# A minibinder against the Panacea domain of a SocA-like antitoxin

A phenylalanine stands out from a strand of the target, with backbone available for pairing on either side of it and a helix close by. It marks the binding site on an Antitoxin SocA-like Panacea domain-containing protein from Pseudomonadota. The binder is an 84-residue miniprotein. All structures and effects on binding described here come from computation, not experiment.

Target sequence: MTLPLKSVANSFLQADFRDGFASISPMKIQKLVYLAHGWNLAINDEPLISEKFEAWPYGPVEEELYHIFKQYGNGPIRDYAKSWAGNEEKAFVVSDANSGFYDIFNRVMQKYGHFTALQLSALTHQPGTPWSETRANGWPEIPDDMIRDHFRELAAHGG

Starting binder: MSLLEAFERDPDFLERVQELARRVARRAARSGRADLRITISPGSLTISANDNQSVVLTADELRRMIASGGSVEEIDRLVAALER

Co-folded model of the target and the binder:
């Protein structure tokens, strides 16, 4: 079962804010969520989120997430994405009881959390990636099965 | 600002947040919701009912709740948000 897009994104922001930083930019959160989605497809054979990534000029982008955080430009995100809960807006994160999510999350943060947004962009829009194939074929969305297969190939070669 | 930084700047704020957390826990227990887990971390206060989502309260949201009196109605709405 997929997780809410905003909760996944907010879990990355929670970790950033917990350390006393506000260091994750809109470009960086796009790449972190993409990487988590790809590793979840590879390891658990399930999409992490139900939304699809598109192949924008600087790498994979999820459109709703772009609009949520675009006000921050190249600077750090300083507030959580909000969702309606009844008649109020609240911030949600993925529950710490979701061990499956946090196994993926922790691996992503350990492997990629120290990279800059530009470094993550470079990793995700190289030749031979799902991004490059989607661009070459003019597809409106990056197919999840291509993402899964790509990340499985990365896993077979150590990463 | 992180919750830890807010606590360091205002020790009375820490005490008020801890009291709010105890009130939420007592209210939840009386309402049959002893399953709720309340966590105070350097970045936020979280309240969890299940393995899907948790509500996150930042320092600013906690200040607003405390300033508005932290009513039973506010606590009940917060608990109700966790039914999904």

The phenylalanine is target F92. Binder strand 3 runs alongside it, with S54 and V56 forming backbone hydrogen bonds to target V93 and A91, while binder V55 rests against the ring. Salt bridges join binder R37 to target D96 and binder R77 to target E88. Each round mutates the best design so far, called the template, and is compared with it.

## Helix 2 and the pairing strand

Round 1 introduces R30E, and predicted binding stays about the same. This position in binder helix 2 makes no lasting contact with the target as either arginine or glutamate, which probably explains why reversing its charge matters so little. The starting design remains the template.

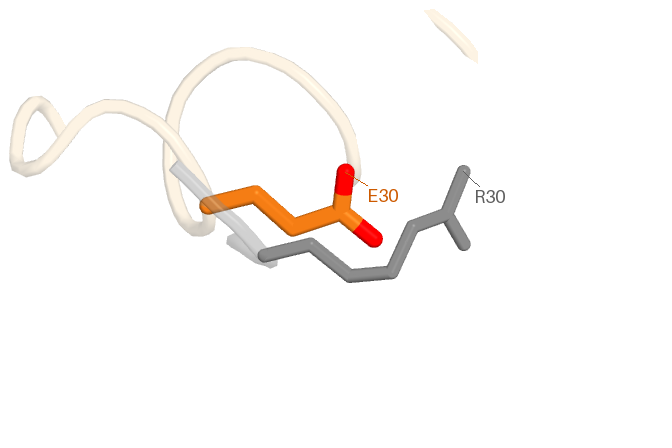
R30E, with no target residue near enough to draw; in the close-ups, the old side chain is gray, the new one orange and target residues blue. Dashes in these pictures mark polar contacts in a single prediction; a bond that most other predictions lack is treated as absent in the text.

With Q53E in round 2, the modelled interaction gets stronger. Like the glutamine, the glutamate on strand 3 lies against target P4, S7 and F92 and hydrogen-bonds to S7. A carboxylate may accept that bond better than an amide, although the unchanged local contacts do not establish a cause. Elsewhere, binder L4 reaches target G20, binder T46 hydrogen-bonds to target Q14, and binder R84 meets target A85. Q53E enters the template.

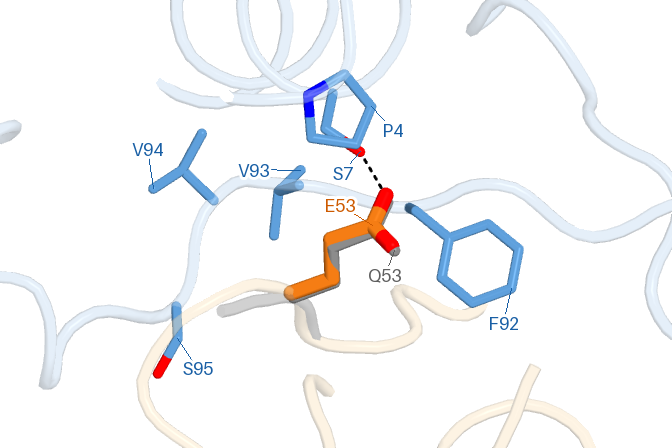
Q53E beside target P4, S7, F92, V93, V94 and S95.

Round 3 combines N52I and V56L, giving a better predicted binder. Loop residue 52 keeps its hydrogen bond to target S95, which uses only backbone atoms. On strand 3, leucine retains the valine's backbone bond to A91 and its packing against Y80, A91 and V93, and also extends to target Q14. Binder V55 and R77 gain packing against target K90 and E88, respectively, while the recent L4 and T46 contacts disappear. Fuller packing by leucine is a plausible explanation, but the pair shares the credit, and both are carried forward.

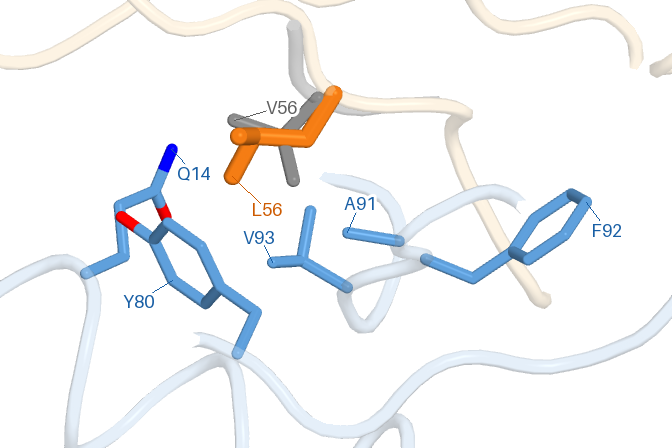
V56L among target Q14, Y80, A91, F92 and V93.

## The binder's loops and target R18

In round 4, G43M and L82A together have a positive predicted effect. The loop glycine only grazes target R18, whereas methionine settles against both R18 and G20. Its flexible, nonpolar side chain is well suited to the hydrocarbon portion of an arginine and the open surface at a glycine. Position 82 in binder helix 4 stays clear of the target, though binder R84 gains a hydrogen bond to the backbone of target W84. The methionine offers the more direct explanation, without being tested alone. Both mutations join the template.

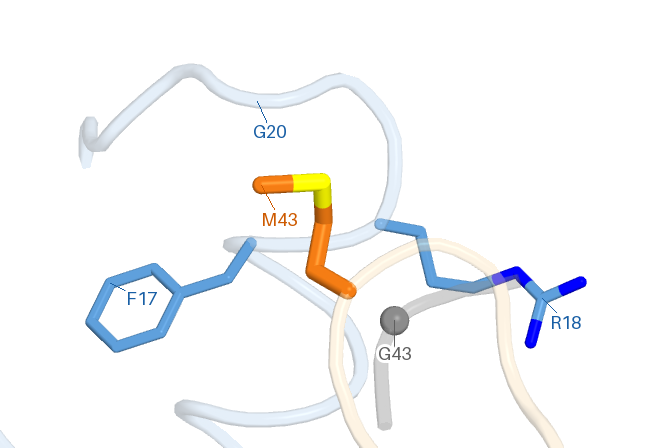
G43M next to target F17, R18 and G20.

S71T, in round 5, leaves the modelled interaction essentially unchanged. Neither serine nor threonine in this binder loop engages the target, so the added methyl group presumably has nothing to contribute. The template keeps S71.

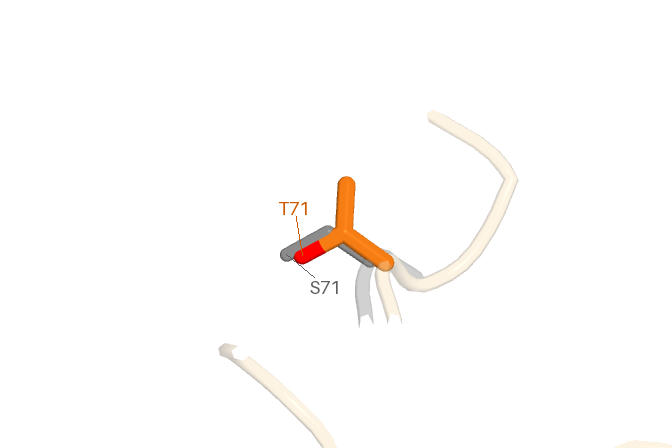
S71T, with no target residue within drawing range.

Round 6 tries S41T, and the predicted effect is neutral. Both side chains on strand 1 merely brush target Q14. The slightly larger threonine does not turn that proximity into firm packing, and it is not retained.

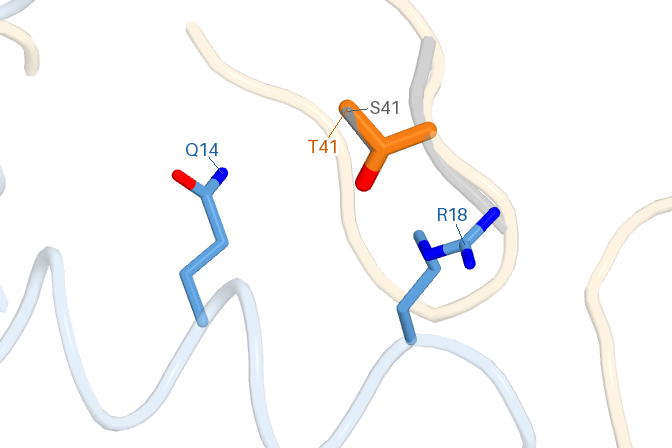
S41T near target Q14 and R18.

## Strand 3 and its flanking helices

The pairing of L36I with E61D in round 7 is expected neither to help nor to hurt. Binder loop position 36 is out of contact in both forms. In helix 3, the shorter aspartate gives up the glutamate's faint contact with target K82. Binder A81 gains packing against target K90 as V55 loses it. The template's packing of binder P42 against target R18 also goes, as does the hydrogen bond from binder S44 to target Q14. These shifts appear to cost little overall, and the template stands.

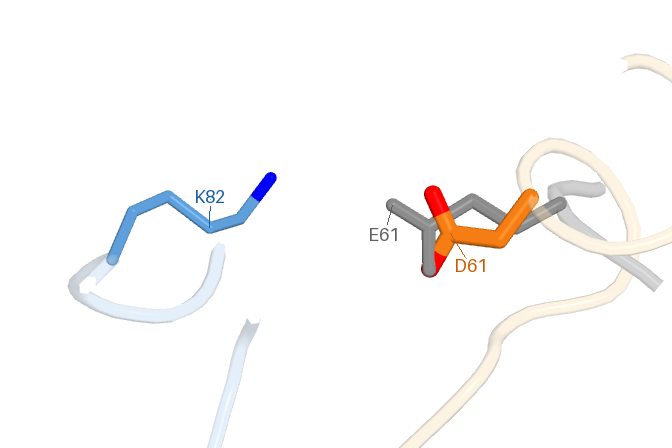
E61D near target K82.

Round 8 applies V55L with E61D and yields a comparable predicted binder. Leucine covers target K90 and F92 just as valine does, suggesting that either aliphatic side chain suits the lysine's stem and the aromatic ring. The light K82 contact and the P42 and S44 contacts are again absent. Neither mutation is kept.

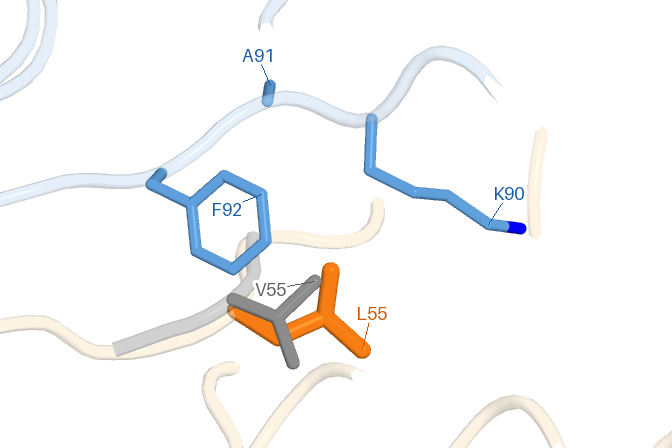
V55L beside target K90, A91 and F92.

When round 9 introduces T58V and E61L, the modelled interaction gets much weaker. The variant cannot be placed reliably on the target, so its contacts are unknown. In the template, T58 on strand 3 leans against target Y80, and E61 lies at the fringe of K82. Both mutations remove polar groups where the strand leads into helix 3, which might disturb the local structure or leave nonpolar surface facing lysine. Their effects cannot be separated, and both are discarded.

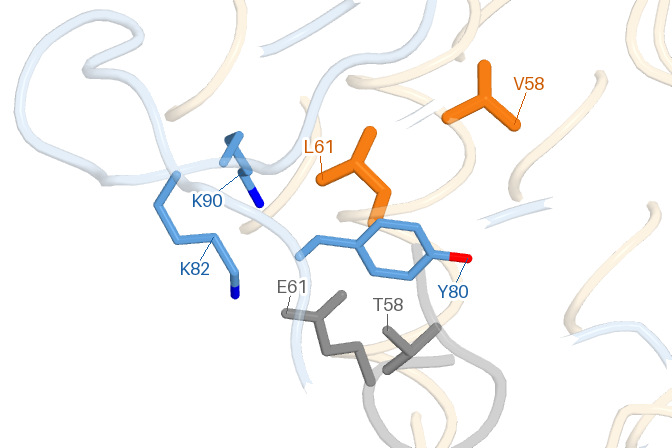
T58V and E61L, with the variant laid onto the template's pose, near target Y80, K82 and K90.

L56V and R77Y, the mutations of round 10, make a poorer predicted binder. Valine keeps the backbone bond to target A91 and still meets Y80 and V93, but no longer packs against Q14 or A91. In helix 4, tyrosine loses the arginine's salt bridge and packing with target E88 and only skims target N87. Binder E61 forms a salt bridge with target K90, while the P42 and S44 contacts drop out. Either the reduced packing or the lost charge pair could account for the result. L56 and R77 stay in the template.

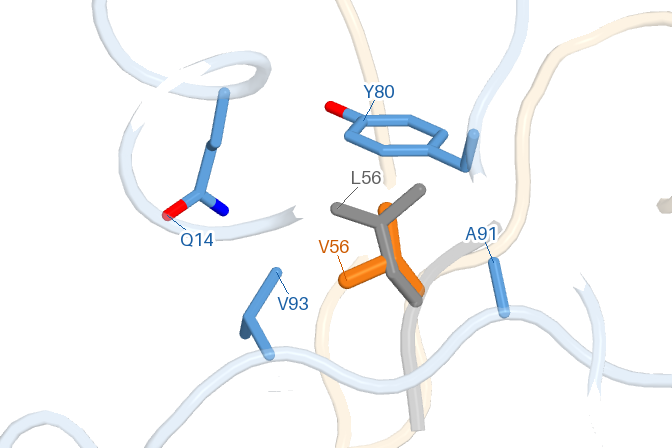
L56V among target Q14, Y80, A91 and V93.

Round 11 tests L57Q alone, and the predicted effect is strongly negative. No dependable bound arrangement emerges. The leucine makes only glancing contact with target K90, too little to explain so large a change. It may instead support strand 3 within the binder's own fold, a role that a polar amide would fill poorly. The template retains L57.

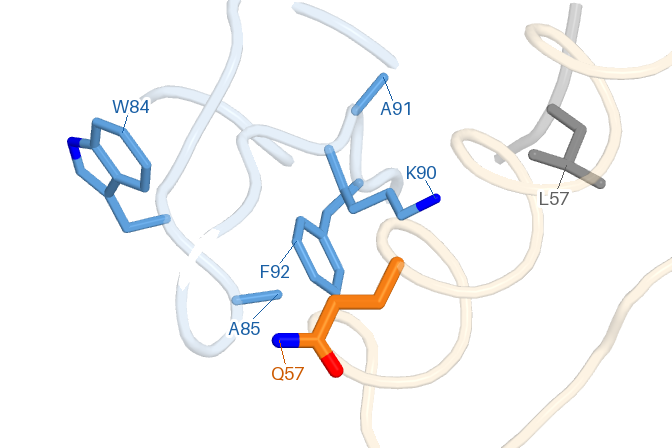
L57Q, with the variant superimposed on the template's pose, near target W84, A85, K90, A91 and F92.

## The K90 and F92 surface and the supporting strands

On its own in round 12, E61D makes no appreciable difference to predicted binding. Aspartate again falls short of target K82, binder A81 meets target K90, and the P42 and S44 contacts are lost. As in rounds 7 and 8, the glutamate's extra reach seems dispensable, though the distant changes have no evident local cause. The template is unchanged.

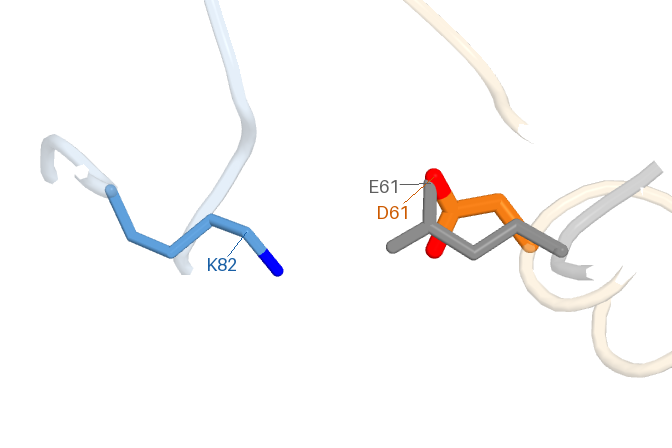
E61D alongside target K82.

V55Y, in round 13, is expected to hurt binding. Tyrosine preserves the packing against target K90 and F92 and even adds a hydrogen bond to K90. Binder E61 gains a salt bridge to that lysine and binder R84 touches target A85, while binder R77 stops packing against E88. The added contacts do not explain the decline. Since leucine was tolerated here, the bulkier, more rigid ring may fit awkwardly. V55 stays.

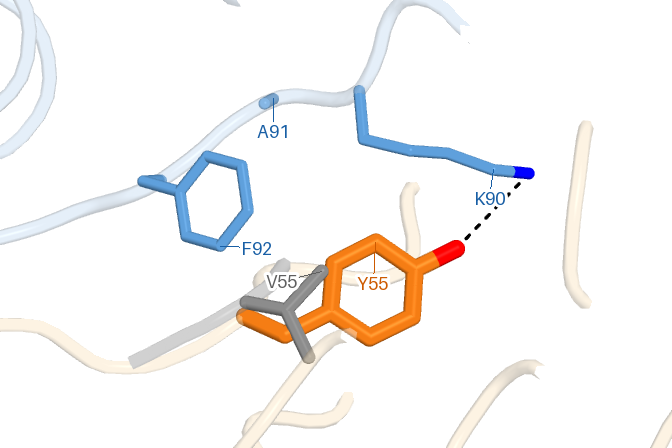
V55Y against target K90, A91 and F92.

Round 14 brings I38V and V79I, and the modelled interaction holds roughly level. These conservative exchanges, in binder strand 1 and helix 4, involve no persistent target contact before or after. Packing of binder P42 on R18 and of R77 on E88 lapses without a clear penalty. Neither mutation is adopted.

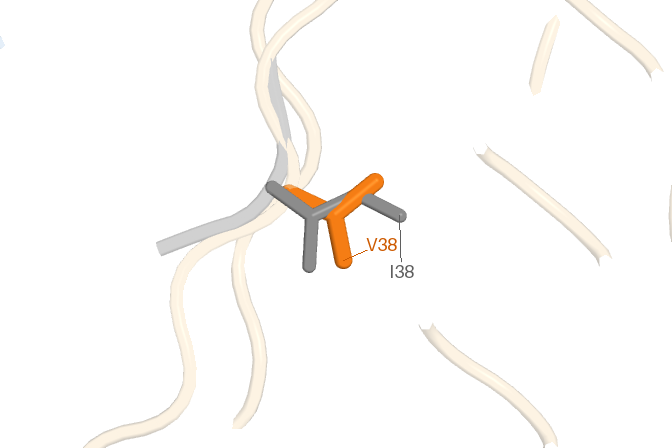
I38V, with no target residue close enough to show.

Round 15 joins S48V with V55T, producing a far poorer predicted binder. On strand 2, position 48 stays at the margin of target S95 and D96 with either side chain. Threonine at 55 loses the packing against K90 and F92, keeping only a light touch on A91 and F92. It resembles valine in shape, so placing a hydroxyl against a nonpolar surface is a likely problem, although S48V may also contribute. Both are rejected.

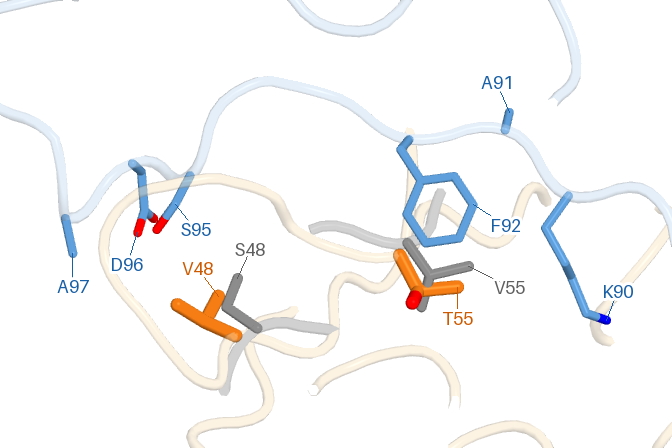
V55T and S48V near target K90, A91, F92, S95, D96 and A97.

## The interface as a whole

The best design is the template from round 4. It carries G43M, N52I, Q53E, V56L and L82A, and is a far better predicted binder than the starting design, with a confidently modelled interface.

Final binder: MSLLEAFERDPDFLERVQELARRVARRAARSGRADLRITISPMSLTISANDIESVLLTADELRRMIASGGSVEEIDRLVAAAER

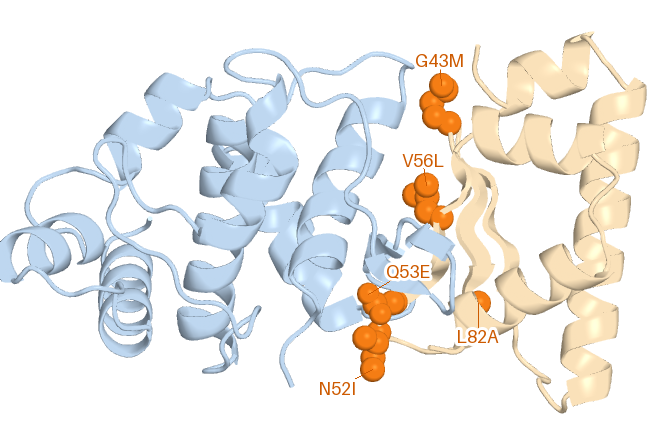
The whole final complex, with the target pale blue, the binder pale orange and the side chains that differ from the start as orange spheres.

The predictions favor a binder whose residues 52, 54 and 56 pair through the backbone with target S95, V93 and A91. Along that strand, they favor glutamate at 53 beside target S7, valine or leucine at 55 over K90 and F92, and leucine at 56 spanning Y80, V93 and Q14. Around it, the preferred design has methionine at 43 against target R18 and G20, and arginines at 37 and 77 facing target D96 and E88. The support for L56, M43 and R77 comes from paired mutations, while R37 was never varied.

The predictions disfavor glutamine at 57, tyrosine at 55, and the combinations T58V with E61L, L56V with R77Y, and S48V with V55T. Conservative changes away from the contact surface offer little. What this target appears to want is a well-supported pairing strand with snug aliphatic packing, bordered by complementary polar and charged groups.